User: The target is SdpR, a bacterial transcriptional repressor.
Target sequence: MKYLDDNTEKELQEVSDIFSALSSPKRLKIISLIGNNALSVTEIAQKMECRPPCVSQHLSVLKSCKIVDCERVGHEVVYKLSLSCVKSFMSCLLGKCGDEESPCSIIKSARIK
Starting binder: PPPSFREFLNSLAMSPAMAAQRRAARAAVERFRRERAEEEEDEEEVEEELIQLIIRNLLSYLISALLYYLKIRNN
All structures and binding effects discussed here are computed predictions; nothing has been measured. The first round makes two changes to the binder: S to D at position 15, in helix 2, and I to M at position 55, in helix 3. S15 has no steady contact with the target, while I55 packs against target L28. Does this pair do anything to binding at all?

Expert: Yes, it is predicted to strengthen it, so both changes join the baseline. D15 still touches nothing steadily. M55 reaches target P25 and K29 as well as L28, and binder E47 gains a salt bridge with target K47. A long, flexible, greasy side chain probably suits this patch, but the two changes came together, so neither can be given the credit.

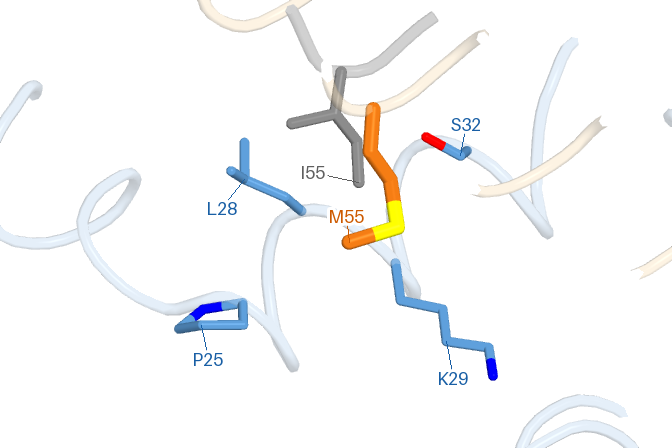
Close-up of I55M, with the old side chain in gray, the new one in orange and target residues P25, L28, K29 and S32 in blue. Throughout, dashed lines are the polar contacts of just the one model drawn; the description keeps to bonds found in a majority of the models.

User: Next, L to K at position 59 in helix 3. In the baseline, L59 makes no steady contact with the target. Any binding penalty from this change?

Expert: Yes, a penalty is predicted, and the baseline stays as it was. K59 only grazes target L22 and S23, and the whole binder shifts in the model. The salt bridge between binder E47 and target K47 is lost, as is the packing of binder I54 on target S32. The new lysine probably gains too little to pay for those losses.

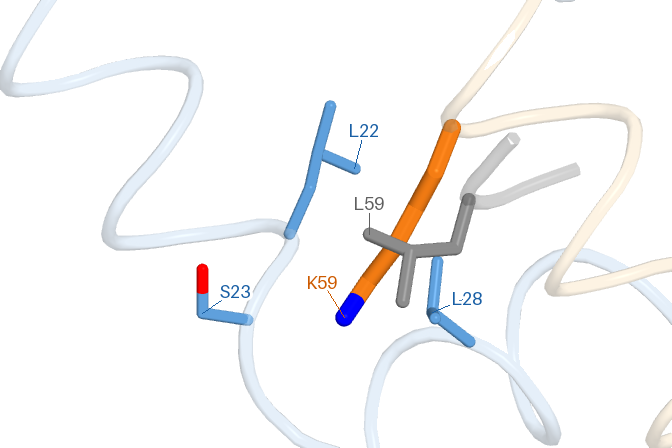
Close-up of L59K, with target residues L22, S23 and L28.

User: Now two changes in helix 3: Y to W at position 61 and L to V at position 66. Y61 packs on target F89, and L66 on target F19. Does the pair favour binding or disfavour it?

Expert: It disfavours it, by a large predicted margin, and neither change is kept. The variant's placement on the target is too uncertain for its contacts to be read. The model therefore can't say whether the bulkier W61, the smaller V66 or both are to blame.

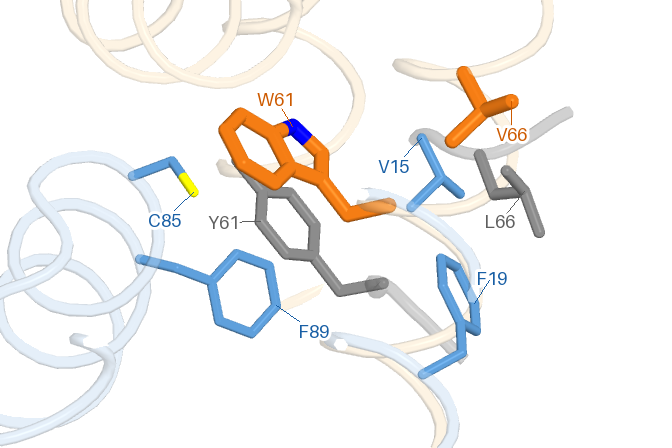
Close-up of Y61W and L66V, with target residues V15, F19, C85 and F89.

User: Back to position 59, this time L to F, where the baseline L59 has no steady contact. I would like to know whether this variant is expected to keep, gain or lose binding.

Expert: It is expected to lose binding, so L59 stays. F59 does pack on target L28, a contact the leucine lacked. Elsewhere, though, the salt bridge from binder E47 to target K47 disappears, and I54 no longer packs on target S32. One new greasy contact probably doesn't make up for that.

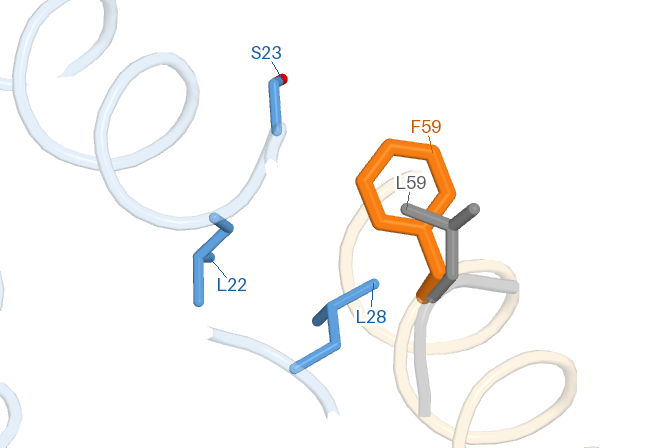
Close-up of L59F, with target residues L22, S23 and L28.

User: Next is L to P at position 12, in helix 2. L12 just brushes target C85. Does swapping it for proline do anything to binding?

Expert: Yes, the prediction is stronger binding, and P12 enters the baseline. The proline itself touches nothing steadily. The gains lie in helix 1: S4 now hydrogen-bonds to target E14, the backbone of R6 does the same, and R6 packs on target I18. Proline is rigid, so it may help hold helix 1 in a better place, though the contacts don't prove it.

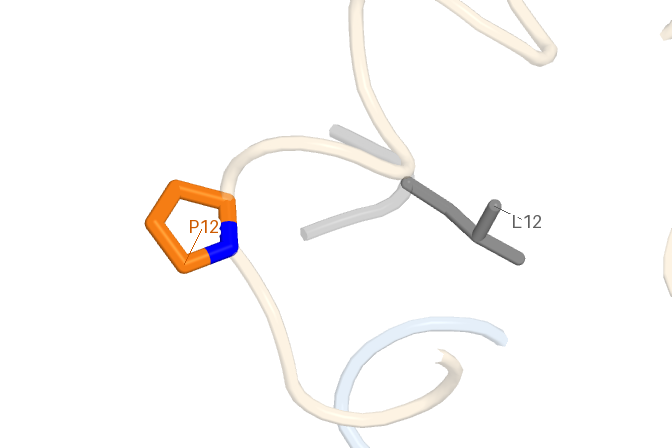
Close-up of L12P, with the old binder laid onto the new pose and no target residue close enough to be drawn.

User: Y to W at position 61 comes up again, now on its own. Y61 packs on target C85 and F89. Is there a binding penalty?

Expert: Yes, a large one is predicted, and Y61 stays. W61 still packs on target F89 but loses C85. Both side chains are aromatic, so the likely problem is size: tryptophan is bulkier and may not fit the space tyrosine fills. This also shows that the tryptophan is harmful without V66 beside it.

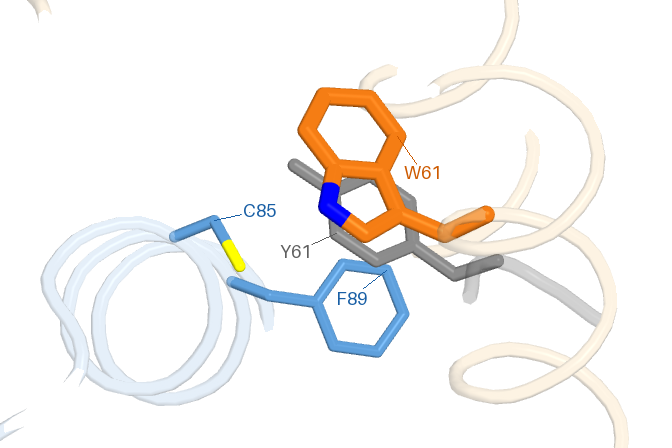
Close-up of Y61W, with target residues C85 and F89.

User: At position 29 in helix 2, V becomes T. V29 packs on target L93. Does that favour binding or disfavour it?

Expert: The prediction is that it disfavours it, and V29 is retained. T29 hardly touches L93, and binder I51 and I54 lose their packing on target S32. Threonine is about the same size as valine but more polar, which probably makes it a poorer partner for a greasy leucine.

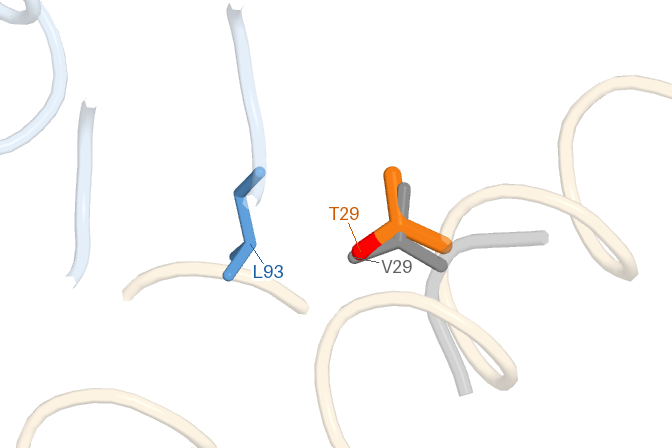
Close-up of V29T, with target residue L93.

User: Then L to F at position 62 in helix 3, where L62 packs on target L22. Should the variant keep, gain or lose binding?

Expert: It should roughly keep it, according to the prediction, so the baseline doesn't move. That is surprising from the contacts alone: F62 packs on target I18, F19, L22, L83, C85 and V86. Against this, binder N10 loses its hydrogen bond to target S84. That loss may offset part of the gain, but the contacts don't fully explain the even result.

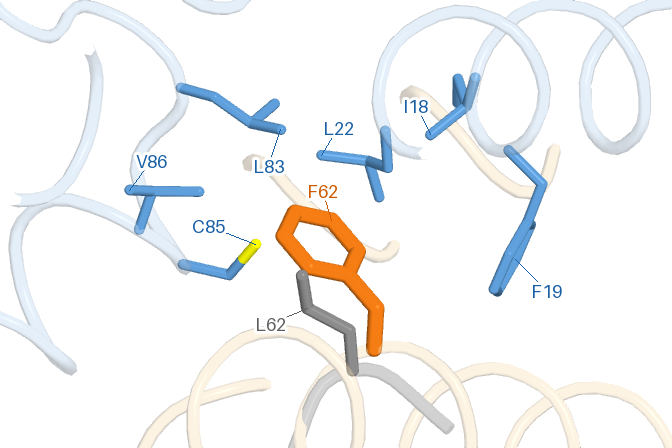
Close-up of L62F, with target residues I18, F19, L22, L83, C85 and V86.

User: The next round pairs L to K at position 59 with L to F at position 66. L59 barely reaches target L28, while L66 packs on target V15 and F19. Does this pair do anything to binding?

Expert: Yes, it is predicted to strengthen it, and both changes are carried forward. The binder shifts on the target. K59 now packs on target F19 and S23 and hydrogen-bonds to S23, while F66 packs on E11, L12 and V15. The broad aromatic ring probably suits that last group. K59 alone was unfavourable on an earlier baseline, so its value may depend on its surroundings, and this round can't separate the two changes.

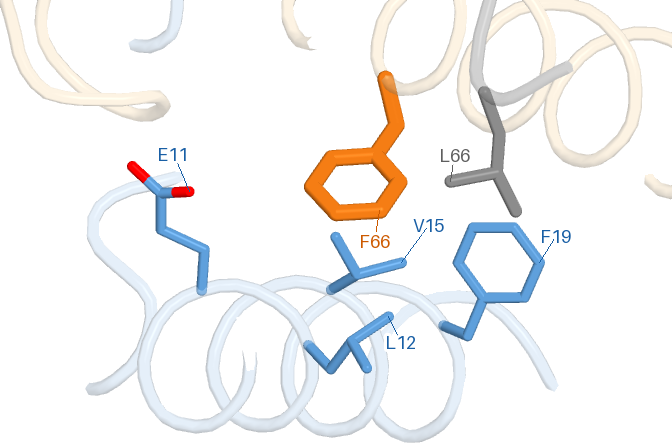
Close-up of L66F, with target residues E11, L12, V15 and F19.

User: Now K to E at position 59 along with Y to F at position 61. K59 packs on target F19 and S23 and hydrogen-bonds to S23; Y61 packs on target C85 and F89. Any penalty?

Expert: Yes, weaker binding is predicted, and both changes are dropped. E59 keeps F19 but loses S23 and its hydrogen bond. F61 packs on the same two target residues as the tyrosine. The visible loss is therefore at position 59, but the missing hydroxyl of Y61 could matter too, and the round doesn't isolate either change.

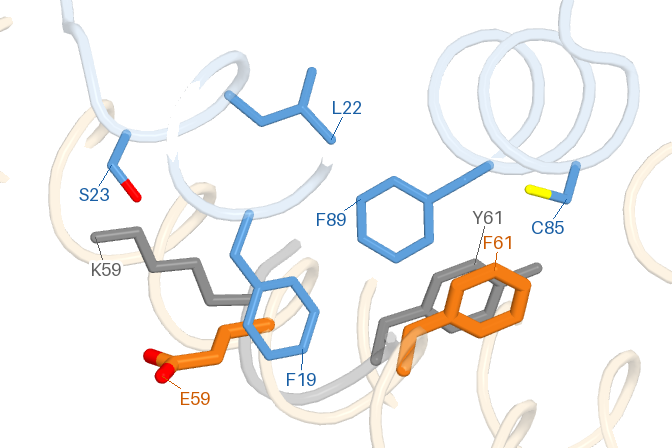
Close-up of Y61F and K59E, with target residues F19, L22, S23, C85 and F89.

User: What about K to Y at position 59, starting from the same lysine contacts with target F19 and S23? Does it favour binding or disfavour it?

Expert: It disfavours it, by prediction, and K59 stays. Y59 looks well placed, packing on target F19, L22 and S23 and hydrogen-bonding to the backbone of L22 and S23. But binder F5 no longer packs on target E11, I51 loses P25, and R73 loses its hydrogen bond to T8. Those distant losses may outweigh the local gains, though the contacts don't settle it.

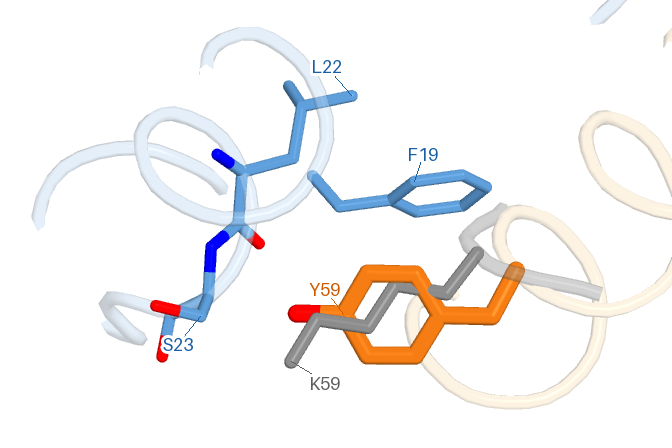
Close-up of K59Y, with target residues F19, L22 and S23.

User: F to D at position 66 is next. F66 packs on target E11, L12 and V15. Is the variant expected to keep, gain or lose binding?

Expert: It is expected to lose a great deal of binding, so F66 remains. The model no longer places the binder with confidence, and no new contacts can be read. The likely reason is charge: aspartate is small and negative, a poor match for greasy L12 and V15 and for the like-charged E11.

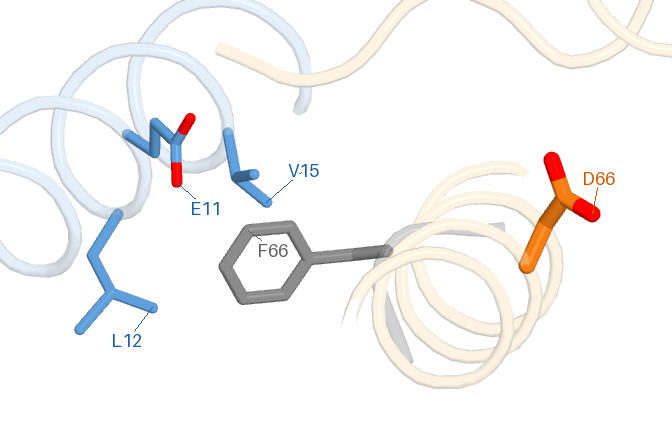
Close-up of F66D, with the variant laid onto the earlier design's pose and target residues E11, L12 and V15.

User: In helix 1, F becomes L at position 5. F5 packs on target E11 and V15. Does this do anything to binding?

Expert: Yes, it is predicted to improve it, and L5 joins the baseline. L5 keeps both contacts and adds target E14. The backbone of binder N10 also gains a hydrogen bond to S84, and M55 packs on S24, though L9 gives up L83. A smaller greasy side chain probably fits this spot better than a phenyl ring.

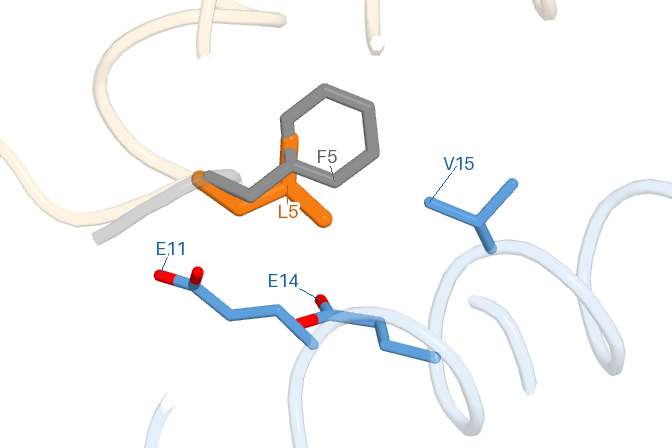
Close-up of F5L, with target residues E11, E14 and V15.

User: Two changes again: L to A at position 9 in helix 1, and E to S at position 47 in helix 3. L9 packs on target C85 and shares a backbone hydrogen bond with it; E47 forms a salt bridge with target K29. Any binding penalty?

Expert: Yes, a large one is predicted, and neither change is kept. A9 holds the backbone hydrogen bond but loses the packing, and S47 has no steady contact. A greasy contact and a charge pair vanish together, so either loss, or both, could be responsible.

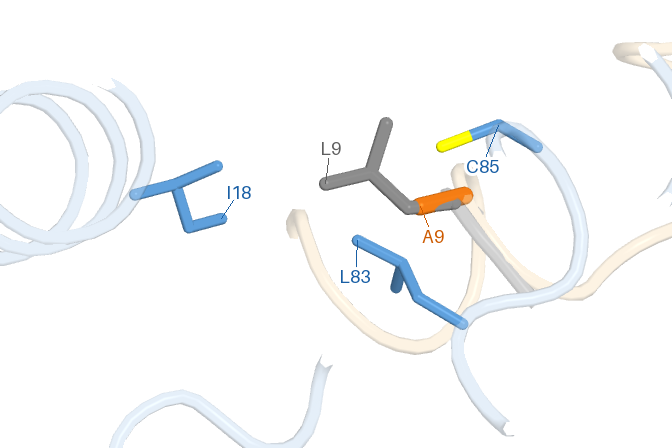
Close-up of L9A, with target residues I18, L83 and C85.

User: Next, M to I at position 55 with L to F at position 62. M55 packs on target S23, S24, P25 and L28, while L62 only grazes I18, L22 and C85. Does the pair favour binding or disfavour it?

Expert: It disfavours it in the prediction, and the baseline holds. I55 loses S24 but keeps the other three contacts, while F62 packs on target V15 and I18. The shorter reach of isoleucine may be the cause, since F62 was about neutral on an earlier baseline. That remains an inference, because the changes came together.

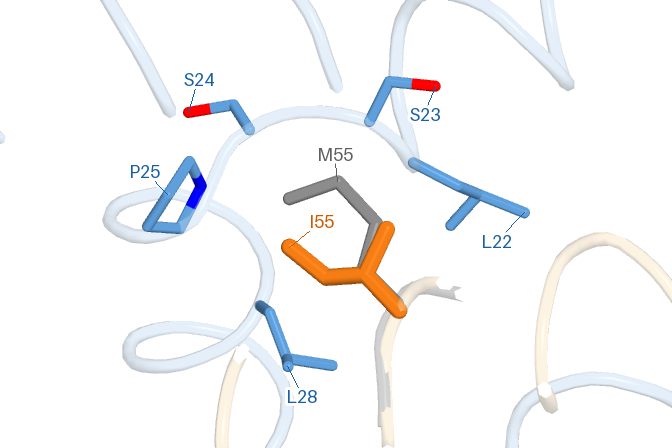
Close-up of M55I, with target residues L22, S23, S24, P25 and L28.

User: And E to A at position 49 in helix 3, where E49 has no steady contact with the target? Should binding be kept, gained or lost?

Expert: It should be kept at about the same level, by prediction, so E49 stays in the baseline. A49 makes no steady contact either. With nothing touching the target before or after, a flat result is unsurprising.

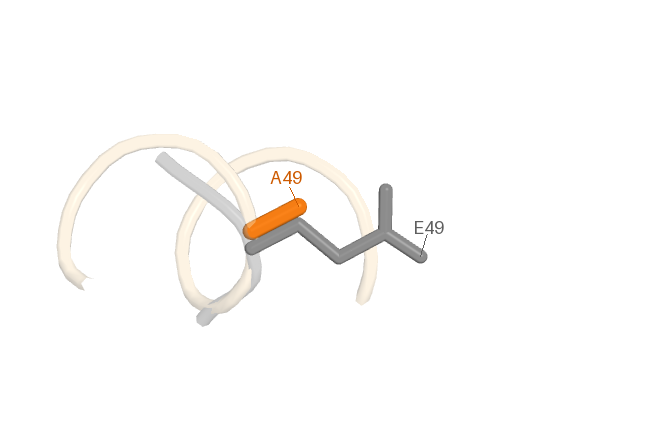
Close-up of E49A, with no target residue close enough to be drawn.

User: Which design stands at the end, and what does this target want from a binder?

Expert: The best design carries F5L, L12P, S15D, I55M, L59K and L66F, and its predicted binding is far stronger than the starting binder's.
Final binder: PPPSLREFLNSPAMDPAMAAQRRAARAAVERFRRERAEEEEDEEEVEEELIQLIMRNLKSYLISAFLYYLKIRNN

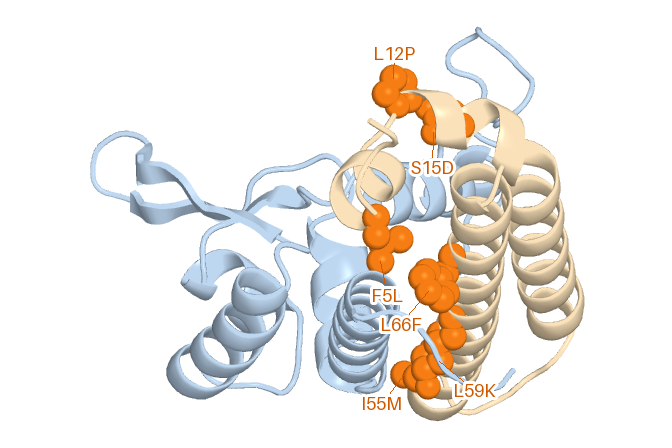
The whole final complex, with the target in pale blue, the binder in pale orange and the side chains that differ from the start as orange spheres.

The predictions favour greasy side chains of the right size along the contact face. Leucine beats phenylalanine at position 5, against target E11, E14 and V15. Valine beats threonine at 29, against L93. Position 66 does well with phenylalanine, although that change arrived with K59, and aspartate there is strongly disfavoured. Methionine looks good at 55, but it was only ever tested alongside other changes.

Y61 sits against target C85 and F89 and is best left alone: tryptophan is strongly disfavoured, and phenylalanine was tried only together with E59. Position 59 depends on context. Lysine is unfavourable early on but part of a gain once F66 is present, and after that neither glutamate (paired with F61) nor tyrosine improves on it.

Charges should face their opposites. In the final model, binder R6 pairs with target E14, R23 with D99, R73 with E11, and E47 with K29. Of these, only E47 was changed, and losing it together with L9 was very costly.

Proline at 12 helps without touching the target, so a gain need not come from a new contact at the changed residue. Nor do extra contacts guarantee one, as F62 and Y59 show. What to avoid, then, is excess bulk at 61, negative charge at 66, and trimming L9 and E47 together.